# Reading a nanobody interface with ribosomal protein bS16

How can a binder cover greasy side chains that lie among charged ones and exposed backbone? That is the problem posed by this site on small ribosomal subunit protein bS16 from Candidatus Bipolaricaulota. All structures and binding effects here are computed estimates, untested by experiment.

Target: MAVKIRLKRMGKKRQPSYRIVVVEAASKRDGKTIDEIGHFNPLAEPEEIQLDIEAALEWLRRGAQPTPAARRLLSRMGVMKAFHEERFGRGAPEATAETPQAEEPGEEG

Starting nanobody: EVQLVESGGGLVQPGGSLTLSCAASGFTDRIKLMAWYRQAPGKKRELVAYIFSSGLPVTMKSVKGRFTISRDNAKNSVYLQMNSLRAEDTAVYYCAAQTRGSYRFYWGQGTLVTVSS

The two are predicted to dock like this:
């Protein structure tokens, strides 16, 4: 079954933070969490992304689909680049080809 | 439980080169990924490069083509070869590591690199 990598909101009122989680794609918004691979606090100065980089890459290899919000965090940590280079070897396109398209859908995770 | 010690920082002229080293000690068999971050005065700490235990390196756009990360698993060490250095590369460089089953980083104390004529 397909899985998604998404952000799951937590934290206090007006102090949101997010877990970066892997869930089943057919699950509802709060479906069963398969794995927790990170934490993101958008209010931190500087913004704090804590991501298990190897776990994220392994889930991508297994076909996990990141939501647009999760993809932006993965891209900021170089995970999307690493995944691309593995699939296409050393001849991968320049890194900008994948990153700009992530902002067009306006989807949230 | 994991301790990281950077070395190799110093003063270097623009266009010059420098190699940073970081040795890990403690529970090093748990280390899955090693990384270099840097923090310029008054700026955010930023990711520079990291390398998986497999040896697969990832280098961020800001230093692509100039910096190369490598690791020696037998010595529990990671290296950053910095070439074509620019004034904007002036920063404290931090070694970092992630262990199995965690998304938190262990951090070294940092080594200062100053690029100035």
């Amino acid at each position: 079954m397909a899985v998604k990598i998404r952000l799951k909101r937590m934290g206090k009122k007006r102090q949101p933070s997010y877990r970066i989680v892997v869930v089943e794609a057919a699950s509802k918004r709060d479906g069963k969490t398969i794995d927790e691979i990170g934490h993101f606090n958008p209010l931190a100065e500087p913004e704090e992304i804590q991501l298990d980089i190897e776990a994220a890459l392994e889930w991508l290899r297994r076909g996990a689909q990141p939501t647009p919000a999760a993809r932006r965090l993965l891209s900021r940590m170089g995970v999307m680049k690493a995944f691309h280079e593995e699939r296409f070897g050393r001849g991968a396109p320049e890194a900008t080809a994948e990153t700009p398209q992530a902002e067009e859908p306006g989807e949230e995770g | 439980e994991v301790q990281l010690v950077e070395s190799g920082g110093g003063l270097v002229q623009p266009g010059g080169s420098l190699t940073l080293s970081c040795a890990a000690s403690g529970f090093t068999d748990r280390i899955k990924l090693m990384a270099w971050y840097r923090q310029a005065p008054g700026k955010k700490r930023e990711l520079v490069a990291y390398i998986f235990s497999s040896g697969l390196p990832v280098t961020m756009k800001s230093v692509k083509g100039r910096f190369t990360i490598s690791r020696d698993n037998a010595k529990n060490s990671v290296y950053l070869q910095m070439n074509s250095l620019r004034a904007e590369d002036t920063a404290v460089y931090y070694c970092a590591a992630q262990t199995r089953g965690s998304y938190r980083f262990y951090w070294g104390q940092g080594t200062l690199v100053t690029v100035s004529s």

Numbering is sequential along each chain, not by an antibody scheme, and CDR1 to CDR3 are the binder's variable loops. Each variant is made from, and compared with, the running best.

## CDR3 and its neighboring loops

Problem: Any binding penalty from tyrosine 103 to asparagine?

Solution: Yes, a predicted penalty. In CDR3, Tyr103 hydrogen-bonds to target Glu36 and covers the strand residues Ile37, Gly38, His39, Gln50 and Leu51. The variant cannot be placed reliably; asparagine may be too short to cover this surface.

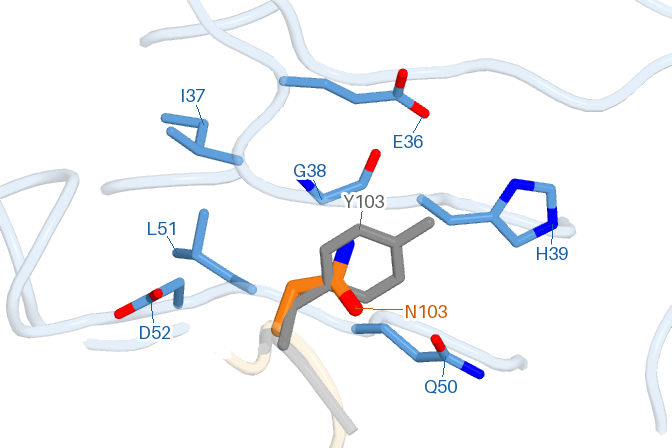
Tyrosine 103 (gray) to asparagine (orange), with target residues including Glu36, His39 and Gln50 in blue. Throughout, dashed lines are the polar contacts of just the one model drawn; the discussion ignores those that don't recur across predictions.

Problem: If the running best acquires phenylalanine 52 to tyrosine, threonine 59 to glutamine and tyrosine 103 to methionine, which way would binding move?

Solution: Downward, the prediction says. The binder shifts, its Tyr52 loses target Ile53 and Leu57, and its Met103 covers less of the strands. Position 59 has little contact either way. No edit can be blamed alone.

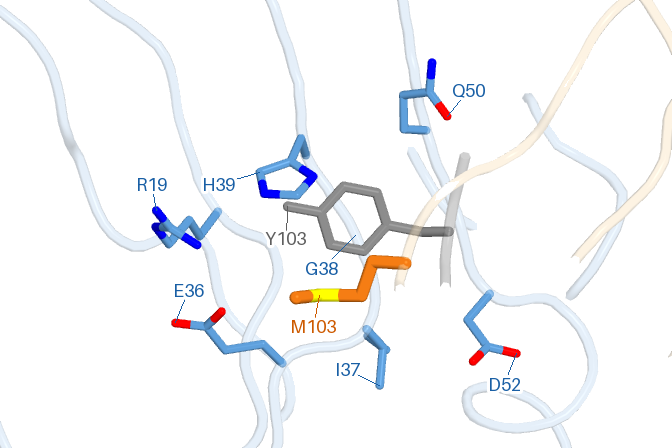
Tyrosine 103 to methionine, near target Glu36, Ile37 and His39.

Problem: Do leucine 56 to tyrosine, tyrosine 103 to phenylalanine and arginine 104 to tyrosine make a weaker binder?

Solution: No, a stronger one is predicted, and all three carry forward. Where leucine hardly reaches the target, Tyr56 in CDR2 hydrogen-bonds to target Glu85 and rests against Arg90. Binder Tyr104 settles on target Gln50, while Phe103 keeps the strand coverage without the hydroxyl's bond. The new tyrosines plausibly help, though neither is isolated here.

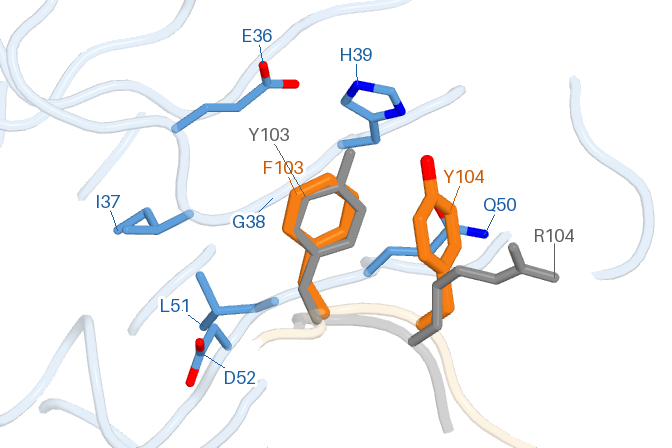
Tyrosine 103 to phenylalanine and arginine 104 to tyrosine, near target Glu36 and Gln50.

Problem: For lysine 32 to asparagine with phenylalanine 105 to arginine, what is the direction of any change?

Solution: Sharply downward: modeled binding deteriorates. In CDR1, position 32 loses its salt bridge to target Asp52. Binder Arg105 only grazes target Met77, where the ring sits snugly, and the binder moves. Either loss could matter.

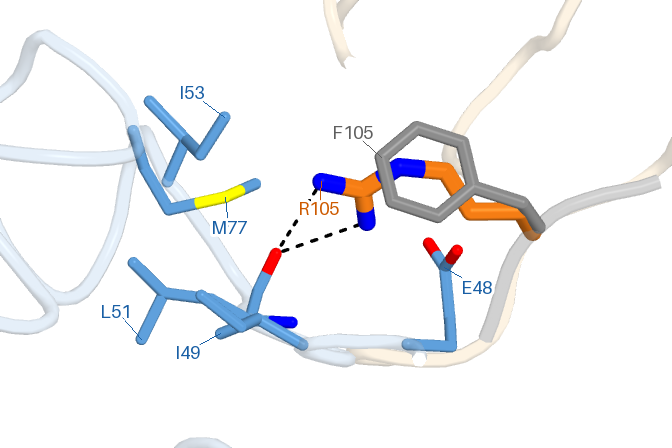
Phenylalanine 105 to arginine, near target Leu51, Ile53 and Met77.

## CDR2 and the target helices

Problem: Any binding penalty from proline 57 to asparagine?

Solution: Yes, a computed penalty. Binder Pro57 lies against target Arg90, which asparagine only brushes. Proline's rigidity may also help shape the loop.

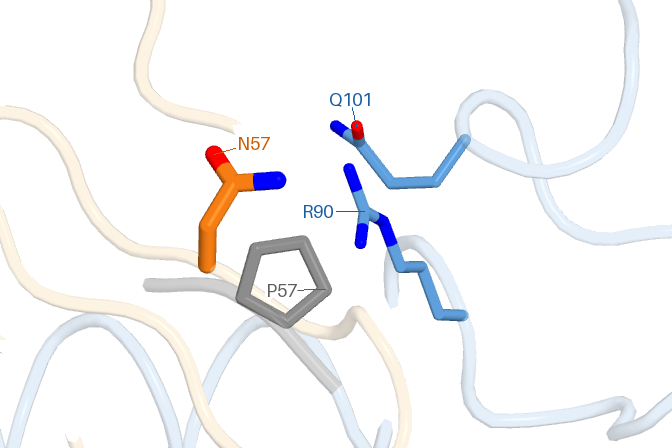
Proline 57 to asparagine, near target Arg90.

Problem: Suppose the running best acquires tyrosine 50 to lysine: where would binding move?

Solution: Far downward, by prediction. Binder Tyr50 touches target Ile53 and hydrogen-bonds to the backbone of Met77 and Gly78. Lysine gives no trustworthy arrangement, perhaps because burying a charge against this nonpolar patch is costly.

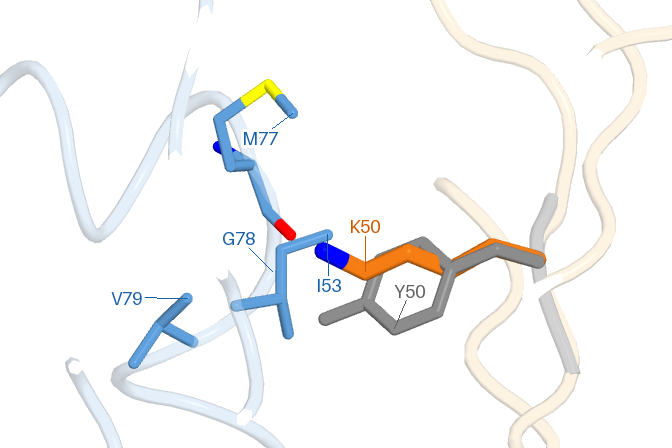
Tyrosine 50 to lysine, overlaid on the earlier pose near target Ile53, Met77 and Gly78.

Problem: Does phenylalanine 52 to leucine weaken the binder?

Solution: No, it is predicted to bind more strongly, and the edit stays. Leu52 keeps target Glu54 and Leu57 but gives up Ile53. Next door, binder Ser53 gains backbone and side-chain hydrogen bonds to Glu54, suggesting that leucine lets the loop settle better.

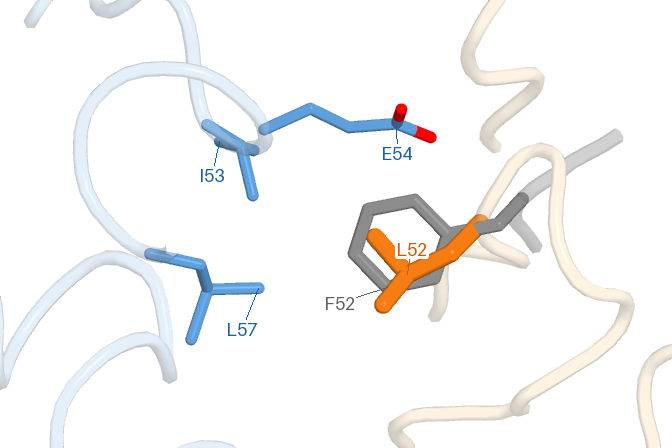
Phenylalanine 52 to leucine, near target Ile53, Glu54 and Leu57.

Problem: For tyrosine 50 to methionine with serine 102 to lysine, which way does binding change?

Solution: Upward: predicted binding improves, and both edits are kept. Met50 retains contact with target Ile53 and Gly78 without tyrosine's hydrogen bonds, so a flexible nonpolar chain seems sufficient. Binder position 102 skims target Asp52 before and after. The credit cannot be divided.

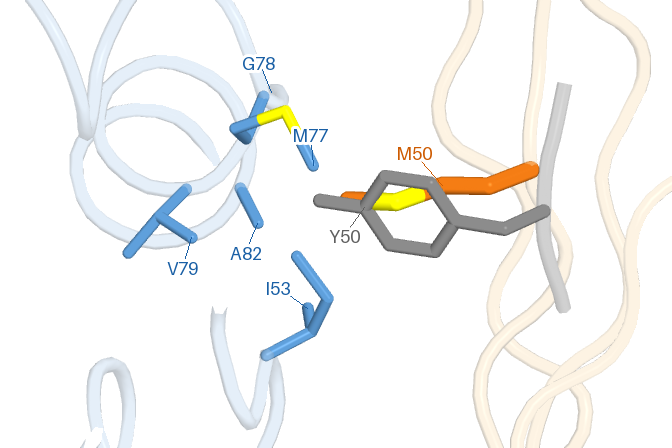
Tyrosine 50 to methionine, near target Ile53, Met77 and Gly78.

## Around target Leu51 and Ile53

Problem: Any penalty from valine 58 to tryptophan, glutamine 98 to asparagine and phenylalanine 103 to leucine?

Solution: Yes, a large predicted one, with no dependable placement. In the running best, Val58 meets target Lys81 and Ala82, Gln98 hydrogen-bonds to the backbone of target Leu51 and Ile53, and Phe103 covers the strands. Crowding at 58 or lost reach at 98 or 103 could be responsible.

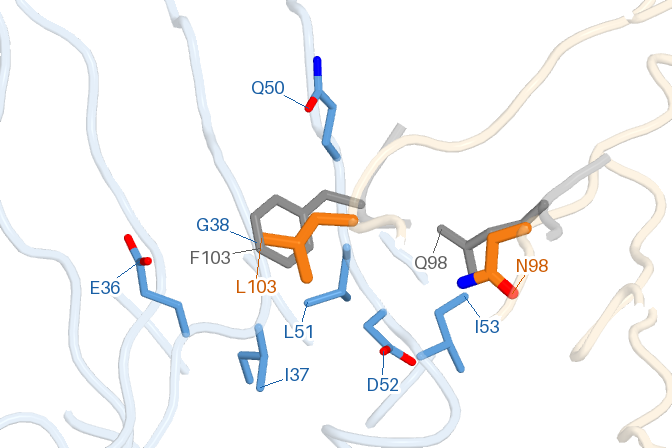
Phenylalanine 103 to leucine and glutamine 98 to asparagine, near target Gln50, Leu51 and Ile53.

Problem: If leucine 33 to isoleucine enters the running best, where would binding move?

Solution: Probably nowhere; the prediction stays about flat, so leucine remains. Both isomers contact target Ile53 from CDR1, and isoleucine's added contact with Glu54 brings no evident benefit.

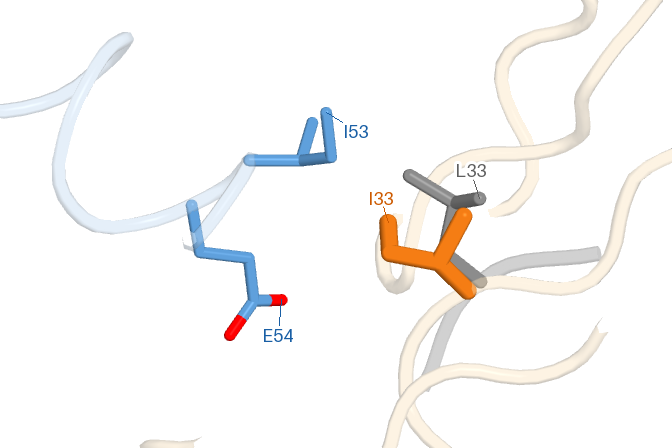
Leucine 33 to isoleucine, near target Ile53 and Glu54.

Problem: Do phenylalanine 103 to tryptophan, tyrosine 104 to isoleucine and phenylalanine 105 to tyrosine make a weaker binder?

Solution: Yes, weaker as modeled. Trp103 reaches target Arg19 and hydrogen-bonds to Gln50, but loses the backbone bond to Leu51. Binder Ile104 lets go of target Gln50, and Tyr105 trades target Ile53 for Gln50. Broader coverage at 103 apparently fails to offset the losses.

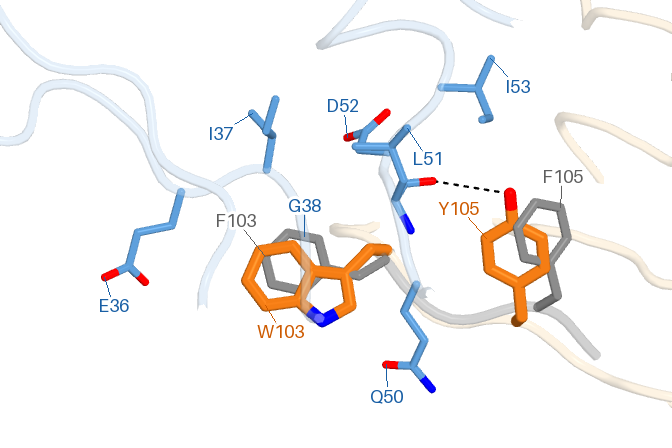
Phenylalanine 103 to tryptophan and phenylalanine 105 to tyrosine, near target Gln50, Leu51 and Ile53.

Problem: For lysine 102 to tyrosine with phenylalanine 105 to leucine, what direction does binding take?

Solution: Downward: computed binding deteriorates greatly. The binder shifts, with position 102 still marginal. Leu105 scarcely reaches target Met77, whereas phenylalanine spans both Met77 and Ile53. That suggests size matters at 105, though the edit is not isolated.

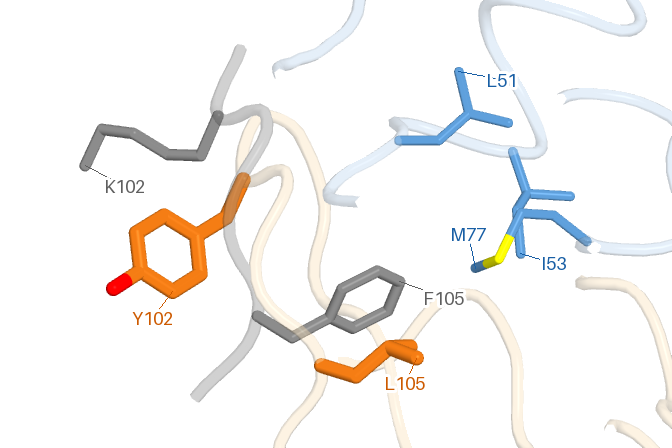
Phenylalanine 105 to leucine and lysine 102 to tyrosine, with target Leu51, Ile53 and Met77.

Problem: Any binding penalty from phenylalanine 103 to tyrosine?

Solution: None predicted, and no bonus either, so phenylalanine stays. Tyrosine regains the hydrogen bond to target Glu36 and keeps the backbone bond to Leu51. The added bond may merely repay the cost of shedding water.

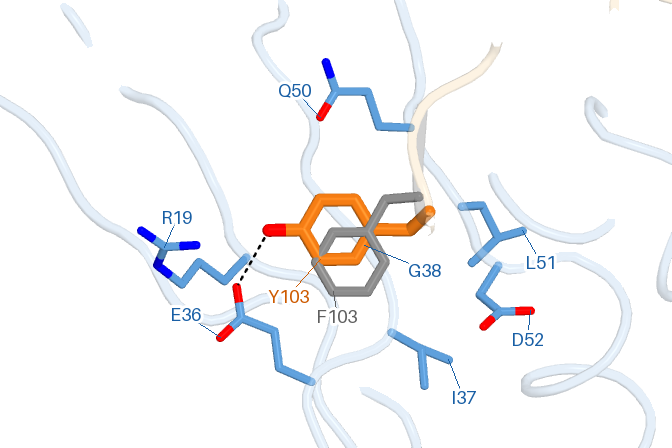
Phenylalanine 103 to tyrosine, near target Glu36, Gln50 and Leu51.

Problem: With phenylalanine 103 to leucine and phenylalanine 105 to tryptophan, which way would binding move?

Solution: The expected move is downward. Leu103 loses target Glu36, Ile37, Gly38 and the Leu51 backbone bond. Binder Trp105 still meets target Ile53 and Met77, but binder Gln98 loses its bond to Ile53. Either edit may disturb CDR3's fit.

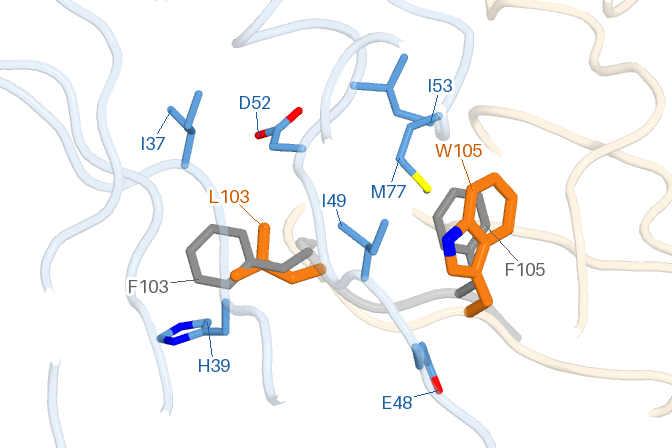
Phenylalanine 103 to leucine and phenylalanine 105 to tryptophan, near target Ile37, Ile53 and Met77.

## The target's polar Gln50, Asp52 and Glu54

Problem: Do leucine 52 to valine and glycine 101 to tyrosine weaken the binder?

Solution: Yes, predicted binding is far weaker, and the pose changes. Val52 contacts target Glu54, which leucine only skims in this comparison, and Tyr101 finds no stable partner. These contacts do not explain the drop; CDR3 may need glycine's flexibility.

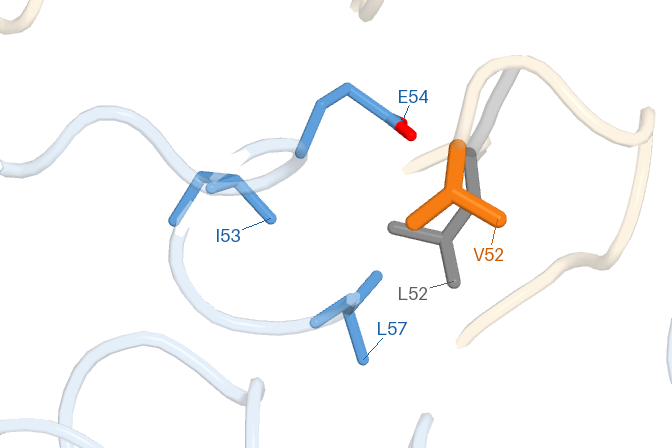
Leucine 52 to valine near target Ile53, Glu54 and Leu57, with the old binder overlaid on the new pose.

Problem: For serine 53 to aspartate with glutamine 98 to alanine, what is the direction of any change?

Solution: Steeply downward in the prediction, with no convincing placement. Alanine cannot make glutamine's bonds to the target backbone, and aspartate puts an acid where serine bonds to the acidic target Glu54. Both are plausible causes.

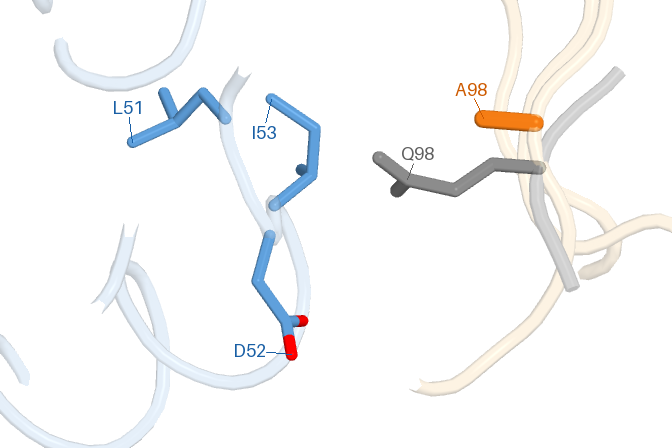
Glutamine 98 to alanine, near target Leu51, Asp52 and Ile53.

Problem: Any penalty from lysine 102 to serine with phenylalanine 103 to lysine?

Solution: None is computed, nor a bonus, and neither edit is kept. Lys103 preserves the backbone bond to target Leu51 and lies along Ile37, Gly38 and Asp52, while binder Phe105 gains a backbone bond to target Gln50. Position 102 stays peripheral. A long, positive chain may substitute for a ring among these acids.

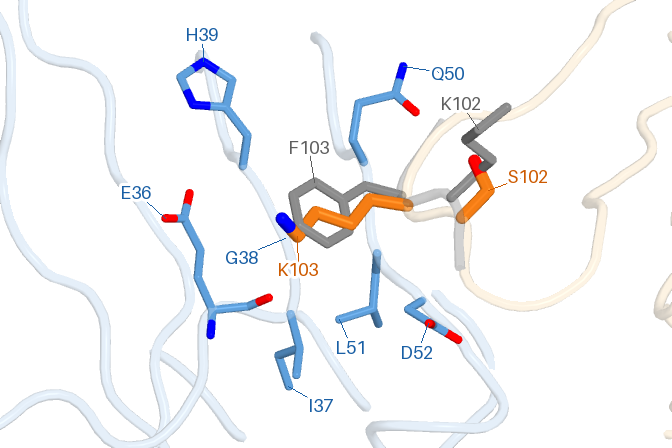
Phenylalanine 103 to lysine and lysine 102 to serine, near target Ile37, Leu51 and Asp52.

Problem: If the running best acquires tyrosine 104 to alanine, where would binding move?

Solution: Probably nowhere; modeled binding is about level, and tyrosine stays. Alanine gives up most of the contact with target Gln50, so that contact seems to contribute little.

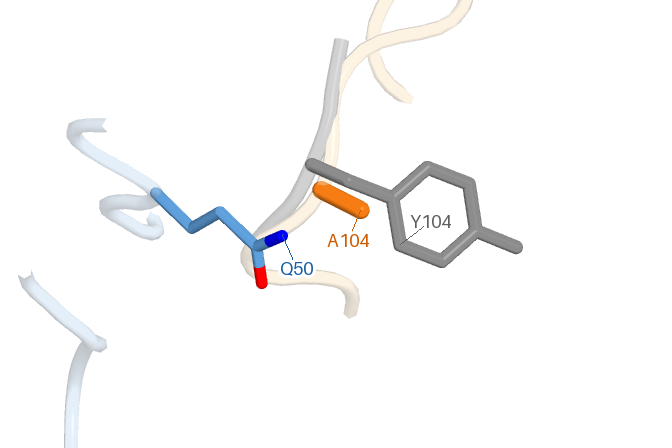
Tyrosine 104 to alanine, near target Gln50.

## What the site wants

The overall best design carries Met50, Leu52, Tyr56, Lys102, Phe103 and Tyr104. It is predicted to bind far better than the start, with a confidently modeled interface.

Its sequence: EVQLVESGGGLVQPGGSLTLSCAASGFTDRIKLMAWYRQAPGKKRELVAMILSSGYPVTMKSVKGRFTISRDNAKNSVYLQMNSLRAEDTAVYYCAAQTRGKFYFYWGQGTLVTVSS

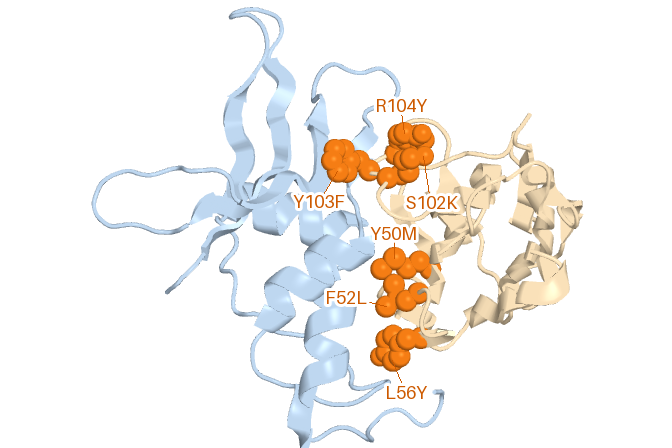
The final complex, with target pale blue, binder pale orange and side chains that differ from the start as orange spheres.

The predictions favor nonpolar cover for target Ile53, Met77 and Gly78: leucine or isoleucine at binder position 33, methionine at 50 and phenylalanine at 105. They disfavor lysine at 50. Every replacement at 105 fares worse, though always alongside other edits.

Along the target backbone at Leu51 and Ile53, they favor keeping the hydrogen bonds from binder Gln98 and the backbone of position 103. Phenylalanine and tyrosine serve about equally at 103, as does lysine paired with Ser102. Asparagine is disfavored there, and methionine, leucine and tryptophan appear only in losing combinations. Position 104 needs no large side chain.

In CDR2, they favor Leu52, Ser53 bonded to target Glu54, Tyr56 reaching target Glu85 and Arg90, and proline over asparagine at 57. An extra contact or hydrogen bond alone does not reliably improve predicted binding.